Side-chain replacements in a minibinder against peptidyl-tRNA hydrolase

The target was peptidyl-tRNA hydrolase from Rhabditida, possibly a single domain of the protein. Its site consisted mainly of helical surface with neighbouring loops, and was approached by a 63-residue minibinder.

Target sequence: MGGIHSTNVINRQHKMVFVVNMSLKMGAGKLAAQVGHATLGVYRLAQRSEDGQHALDAWRISGEMKVVVKGHNTETLLDFFKQAKDLGLFAYIVSDAGRTQIPAGSRTVLGIFGPTHLVDLVTGELKLL

Starting binder sequence: NKFDAEEEIRSFARALQTILRRIRKNAGDEKKLKRLKKLAKKLIRYFARDFPRKLREALEAAQ

Co-folded model of the target and the binder:
Amino acid sequence: MGGIHSTNVINRQHKMVFVVNMSLKMGAGKLAAQVGHATLGVYRLAQRSEDGQHALDAWRISGEMKVVVKGHNTETLLDFFKQAKDLGLFAYIVSDAGRTQIPAGSRTVLGIFGPTHLVDLVTGELKLL
Amino acid sequence: NKFDAEEEIRSFARALQTILRRIRKNAGDEKKLKRLKKLAKKLIRYFARDFPRKLREALEAAQ
């Protein structure tokens, strides 16, 4: 798995992107915990396939790039979830367990993992958090 | 970030295969087909415009 002239240099061929549901107005601590849940969720999903394991290995070696971006609302998260799956990316959506005042089942963070150029086709126009 | 043309070709092939399979599977779902076709167009545009430029640049750097 190499480029034309470089197979040994750290590269960011893969990244993990987190789309945060801004409509829920989560405080920083809750938001951070939800991103943590999304990280584990999408990581474990990718571990289930050989292609995912190879992608995770490449990602891990290159510094485990993670990018957090703003999603407008639940509908936006669900739409991007569908797009990611249609491209064959690994995607995991976190639902809140109802431990706060947010309704149980609220979609808080969408995690997407895969090749950078494909992930960017889904989320590339979203603003950084 | 270093450009890896072989990986982009493999990932393009997988993504396109997934989209085409889902288009066939959802022939009766107009809304889903519209979404899938729009996504396929984005993927095709990347491979028709961005990928050849990136590949050409990488080949020139190899000389």

All structures and outcomes were computed, and none was measured in an assay. Each step made one or more replacements in the current lead and was compared with it.

Initially, the binder's first helix lay against target Asp86, Leu87, Pro115, His117 and Leu118. Its second helix met target Gln83, Asp86, Leu87, His117 and Leu121, and its N-terminal loop reached target Gln13.

Following T18N+L39V, the complex was predicted to be more stable, and this variant became the current lead. In the first helix, binder Thr18 had rested on target Asp86, whereas Asn18 hydrogen-bonded to the backbone of Lys85 and Asp86, a role that suits an amide. In the second, Val39 preserved leucine's packing against target Gln83 and Leu87. Binder Lys42 and Asp4 gained hydrogen bonds to target Gln83 and Gln13, respectively, and binder Leu43 reached target Leu87, while binder Arg14 lost its salt bridge to target Asp51. Neither replacement could be credited alone.

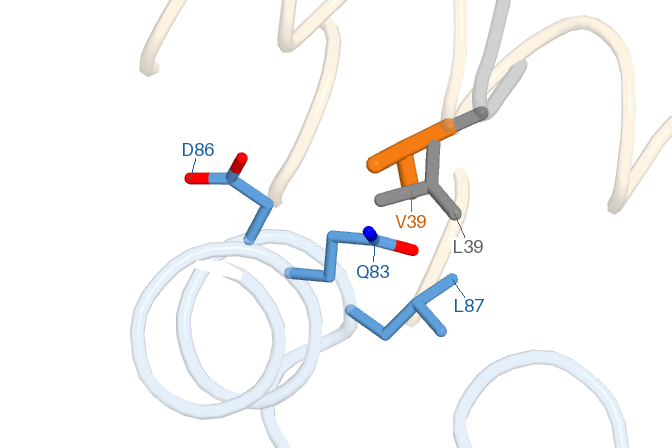
L39V beside target Gln83, Asp86 and Leu87, with the old side chain in gray, the new one in orange and target residues in blue. These views use one predicted model apiece and draw its polar contacts as dashes; some don't hold up in repeat predictions, and the text doesn't count them.

Under S11D, the modelled interaction was favoured, and the replacement was carried forward. Like the serine before it in the first helix, binder Asp11 lay against target Pro115 and hydrogen-bonded to His117, but it also packed against that histidine. A carboxylate may be a better partner for the imidazole ring than a short hydroxyl. Elsewhere, binder Glu7 formed a salt bridge with target Arg12 and binder Arg35 met target Gln83, while binder Asp4 drew away from target Gln13.

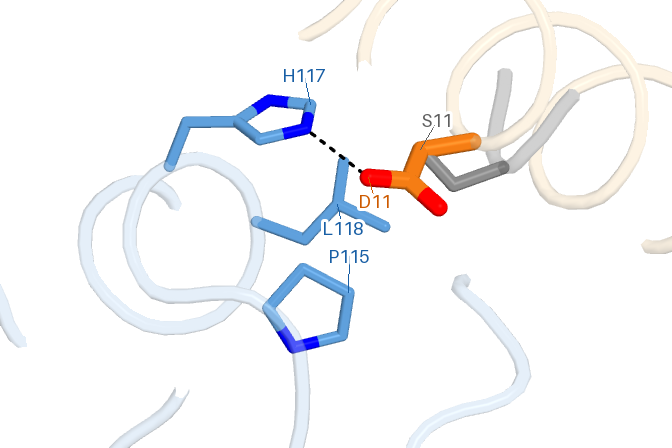
S11D with target Pro115, His117 and Leu118.

For E8D+I19P, predicted binding worsened sharply, and the current lead was kept. Binder Glu8 had packed against target His117, and binder Ile19 had only grazed target Asp86 and Leu87. The variant could not be placed reliably on the target. Proline lacks a backbone NH and probably disrupted the first helix, although the shorter side chain at position 8 may have contributed.

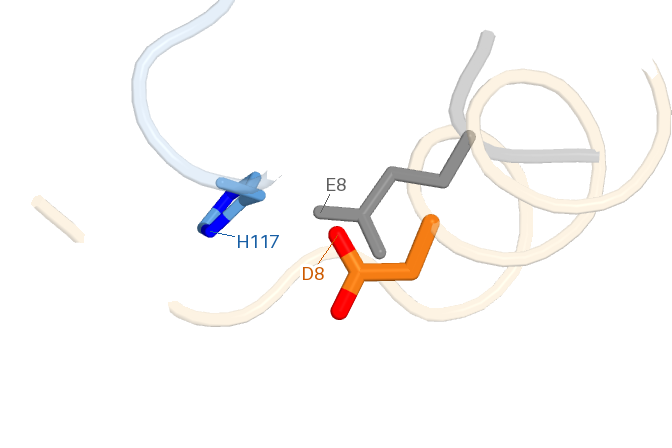
E8D next to target His117.

Computationally, the binder carrying E7A bound comparably to the current lead, and it was not adopted. Alanine removed the first helix's salt bridge to target Arg12 and made no lasting contact of its own. This ion pair therefore appeared dispensable, as solvent-exposed ones often are.

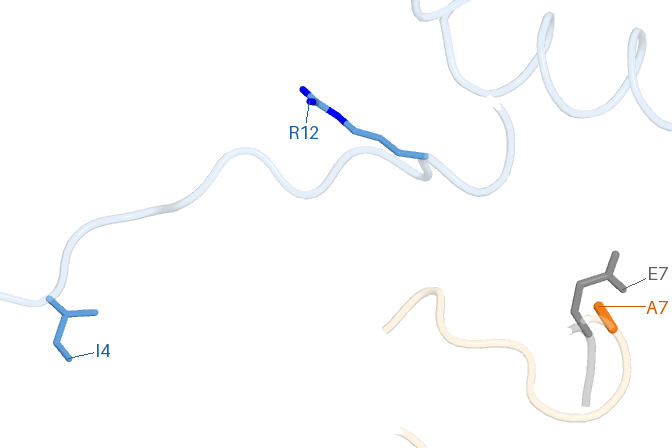
E7A with target Ile4 and Arg12.

The predicted change in binding for K2F+R35F was a large decrease, and both were discarded. Binder Lys2, in the terminal loop, had only brushed target Asn11. Binder Arg35, in the second helix, had lain against target Lys82 and Gln83 and formed a salt bridge with Asp86. No dependable pose emerged for the variant. Phenylalanine cannot replace that charge pairing, making R35F the likelier cause, though it was not tested alone.

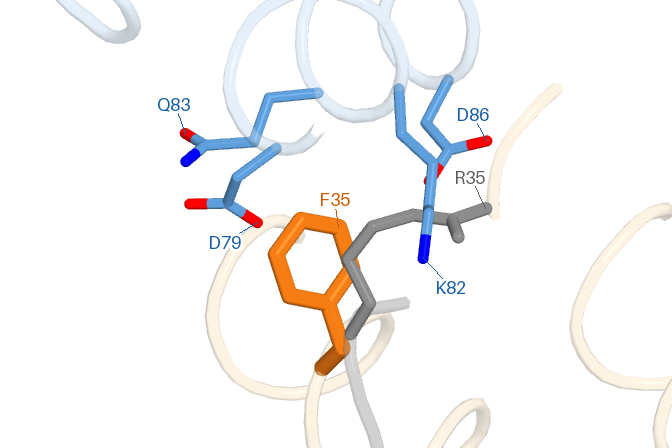
R35F among target Asp79, Lys82, Gln83 and Asp86.

Following R24E, the modelled complex was about equally stable, and the current lead stood. Neither arginine nor glutamate at this first-helix position engaged the target consistently, which probably explained why the charge reversal was tolerated.

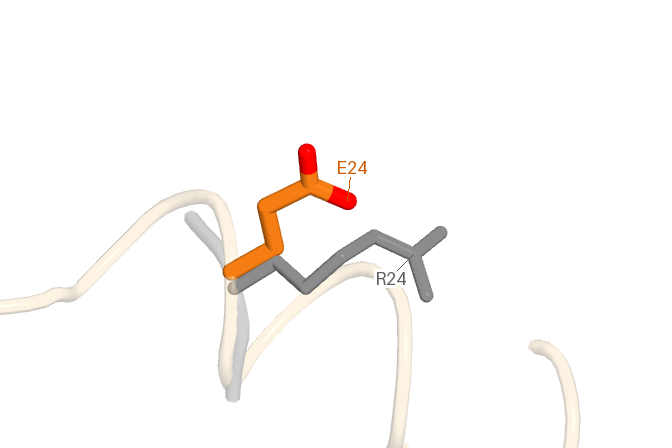
R24E, with no target residue near enough to be drawn.

Under N1Q+K42W, the predicted interaction was strongly disfavoured, and the pair was dropped. The binder's first residue merely exchanged a glancing contact with target Gln13 for one with Arg12. In the second helix, binder Lys42 had hydrogen-bonded to target Gln83 and the backbone of Leu121, whereas Trp42 only packed against them. Binder Arg35 also lost contact with target Gln83, and binder Leu43 with target Leu121. The bulky ring plausibly displaced its neighbours while failing to replace lysine's polar bonds.

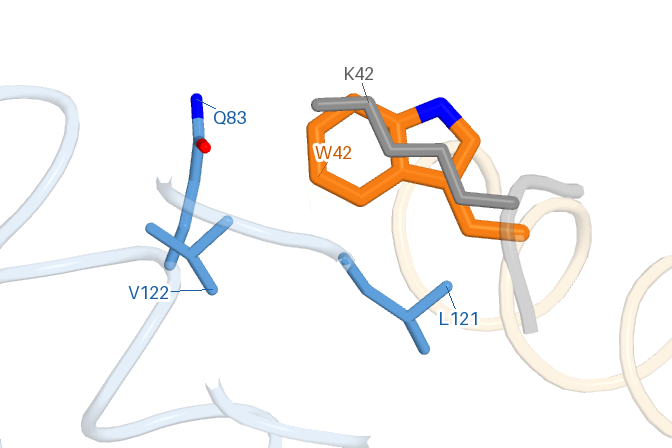
K42W beside target Gln83, Leu121 and Val122.

With R22K+K42E, predicted binding worsened greatly, and neither replacement was retained. Binder Lys22, in the first helix, kept arginine's salt bridge to target Asp86 but no longer packed against Lys85. Binder Glu42 lost the lysine's hydrogen bonds and scarcely reached target Leu121. A carboxylate cannot donate to a backbone carbonyl, so both variants at position 42 were consistent with a need for a flexible donor, although each included a second replacement.

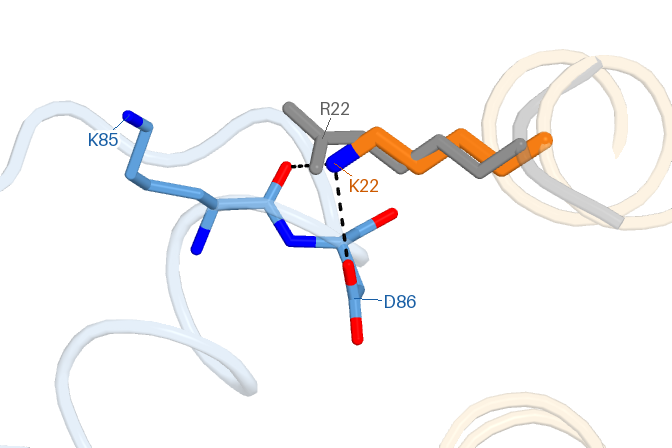
R22K with target Lys85 and Asp86.

In the calculations, the binder carrying K2Y+E7D bound about as well as the current lead, which remained in place. Binder Tyr2 packed against target Asn8 and Asn11, where lysine had made only marginal contact with Asn11. Binder Asp7 gave up the salt bridge to target Arg12 and lightly touched Gln13. The pose shifted, with no evident net benefit.

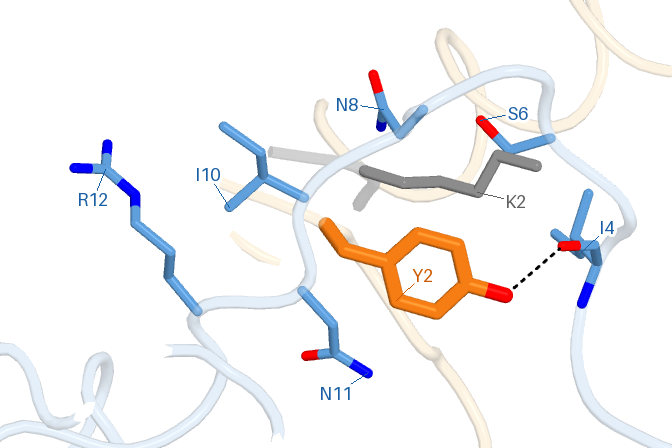
K2Y near target Ile4, Ser6, Asn8, Ile10, Asn11 and Arg12.

For K2Y+L36A, the computed effect on binding was a large decrease, and the variant was set aside. The pose shifted, and this time binder Tyr2 found no steady partner. In the second helix, binder Leu36 had packed against target Asp86, which Ala36 hardly reached. Since K2Y had been tolerated in the preceding step, the loss of leucine's bulk was the more probable cause.

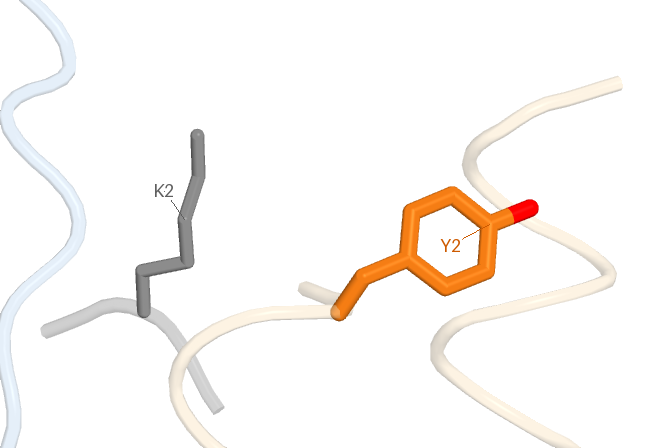
K2Y with the old binder laid onto the new pose and no target residue within drawing range.

Following K38R+I44L, the complex was predicted to be more stable, and this variant became the current lead. Both positions lay in the second helix, and neither had made steady contact with the target. Binder Arg38 now formed a salt bridge with target Asp79, perhaps because its guanidinium group reached farther than the lysine amine. Leu44 remained off the interface, but leucine generally favours helices more than isoleucine, so either replacement could have helped.

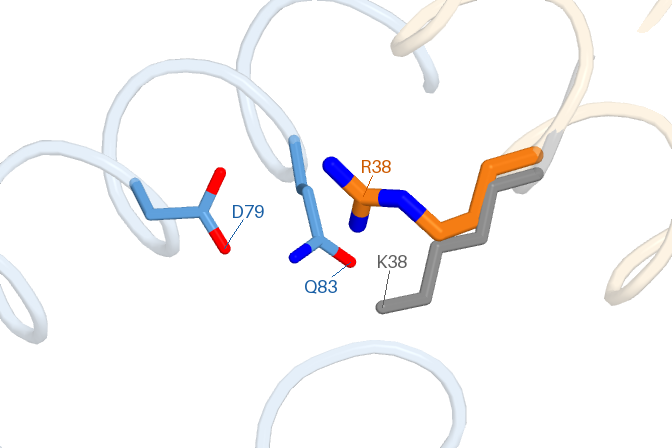
K38R with target Asp79 and Gln83.

Under Y46D, the modelled interaction was heavily disfavoured, and tyrosine was kept. Binder Tyr46, in the second helix, had covered target His117 and Leu121, whereas aspartate retained only Leu121. Binder Asp11 lost its hydrogen bond to target His117, binder Arg35 left target Gln83, and binder Arg22 came close to the like-charged target Lys85. The aromatic ring apparently steadied the wider interface in a way a small, charged group could not.

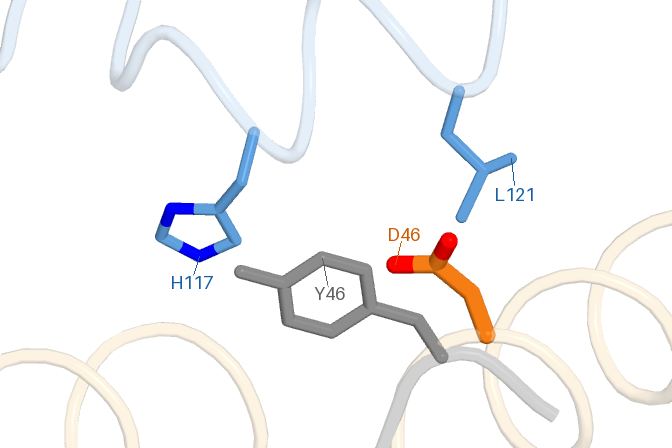
Y46D beside target His117 and Leu121.

With K32T, predicted binding improved, and the replacement joined the current lead. Neither lysine nor threonine at this second-helix position made persistent contact with the target, so the contacts did not explain the gain.

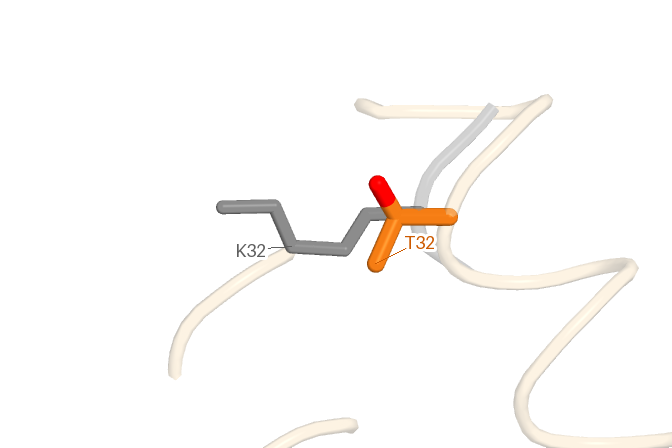
K32T, with no target residue close enough to show.

Computationally, the binder carrying E8W bound less well than the current lead and was not taken forward. Binder Trp8 packed against target His117, as glutamate had. However, binder Phe47 lost contact with that histidine, binder Arg35 with target Gln83, and binder Val39 with target Asp86. The larger ring may have pushed the second helix out of its close fit.

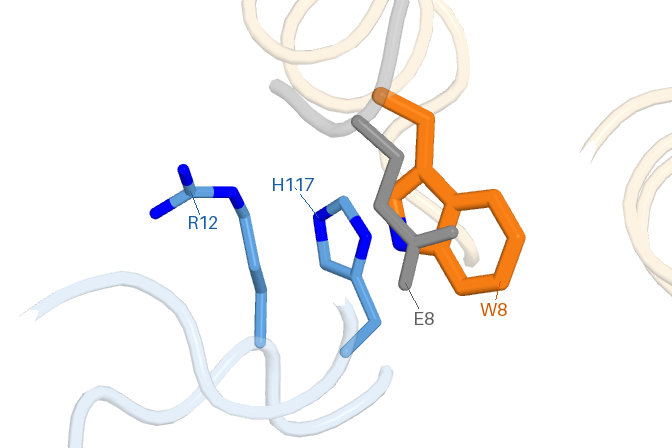
E8W with target Arg12 and His117.

For D4K, essentially no change in binding was predicted, and aspartate was retained. Binder Lys4 packed against target Gln13, which aspartate had only skimmed, but this added loop contact seemed to matter little.

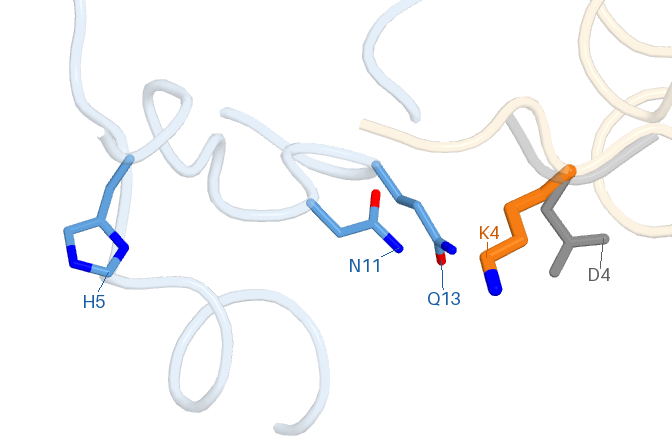
D4K near target His5, Asn11 and Gln13.

Following N1Y, the predicted stability of the complex was about the same, and the current lead was unchanged. Binder Asn1 had made faint contacts with target Ile10, Arg12 and Gln13, and tyrosine grazed only Ile10. The terminus was probably too loosely held to exploit an aromatic ring.

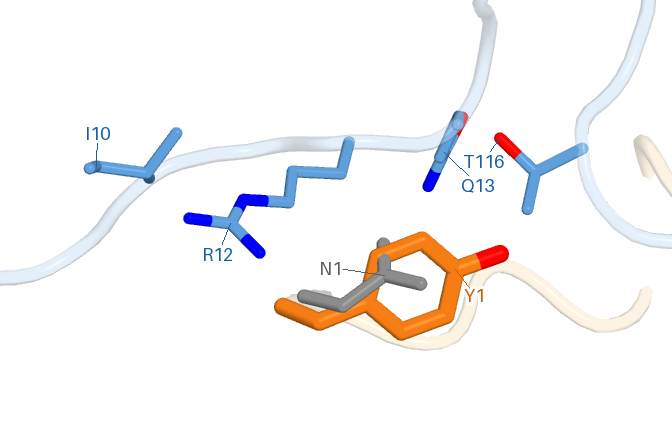
N1Y with target Ile10, Arg12, Gln13 and Thr116.

Under D11G+N18T, the modelled interaction was disfavoured, and the pair was not kept. Binder Gly11 lost aspartate's packing and hydrogen bond, and only skirted target His117 and Leu118. Binder Thr18 rested on target Asp86 and Gly88 without asparagine's bonds to the backbone. New contacts from binder Lys2 and Asp4 to target Gln13, and from the backbone of binder Glu8 to target His117, did not compensate. Both replacements removed polar anchors from the first helix, and glycine may also have loosened it, but their effects were not separated.

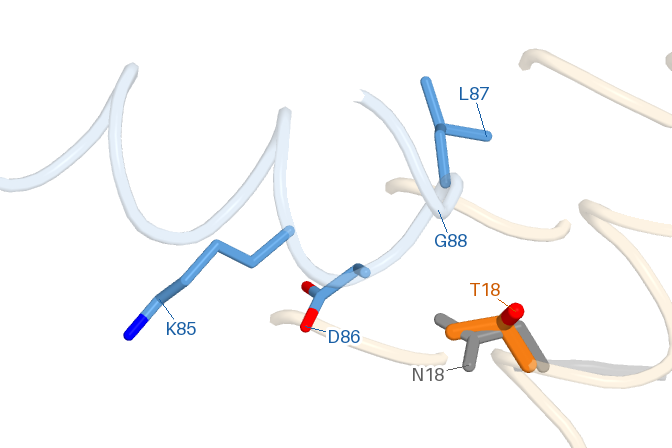
N18T among target Lys85, Asp86, Leu87 and Gly88.

The best design overall carried S11D+T18N+K32T+K38R+L39V+I44L. It was predicted to bind far better than the starting design, with a confidently modelled interface.

Final binder sequence: NKFDAEEEIRDFARALQNILRRIRKNAGDEKTLKRLKRVAKKLLRYFARDFPRKLREALEAAQ

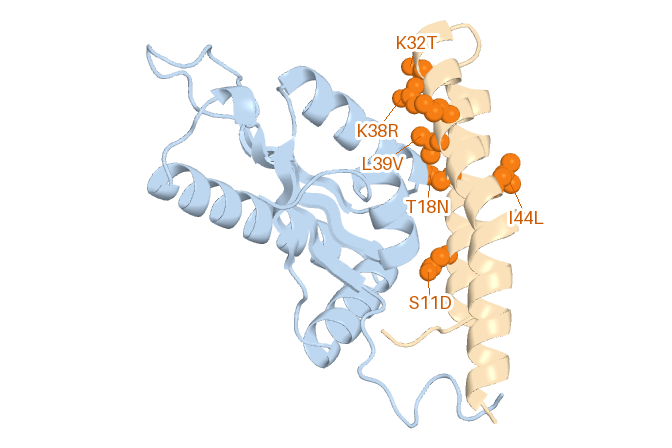
The whole final complex, with the target in pale blue, the binder in pale orange and side chains that differ from the start as orange spheres.

The predictions favoured a binder that surrounded target His117, with Asp11 as a hydrogen-bond partner, aromatic Tyr46 and Phe47 alongside, and Glu8 rather than a bulky tryptophan. Nonpolar binder residues Ala15, Val39 and Leu43 covered the patch formed by target Leu87, Leu118 and Leu121, while binder Leu36 supplied bulk against target Asp86. Around this core, the favoured design placed arginines at 22 and 35 against target Asp86 and at 38 against Asp79. It also used Asn18 to bond with the target backbone at Lys85 and Asp86, and Lys42 to bond with target Gln83 and the Leu121 backbone. Thr32 was preferred for reasons that remained unclear.

The predictions argued most directly against aspartate at binder position 46 and tryptophan at 8. Paired replacements also suggested avoiding proline at 19, glycine at 11, phenylalanine at 35, alanine at 36, and bulky aromatic or acidic residues at 42. Replacements at positions 1, 4, 7 and 24 offered little, so the modelled interface depended chiefly on the helical faces that met target Asp86, His117 and the leucine patch.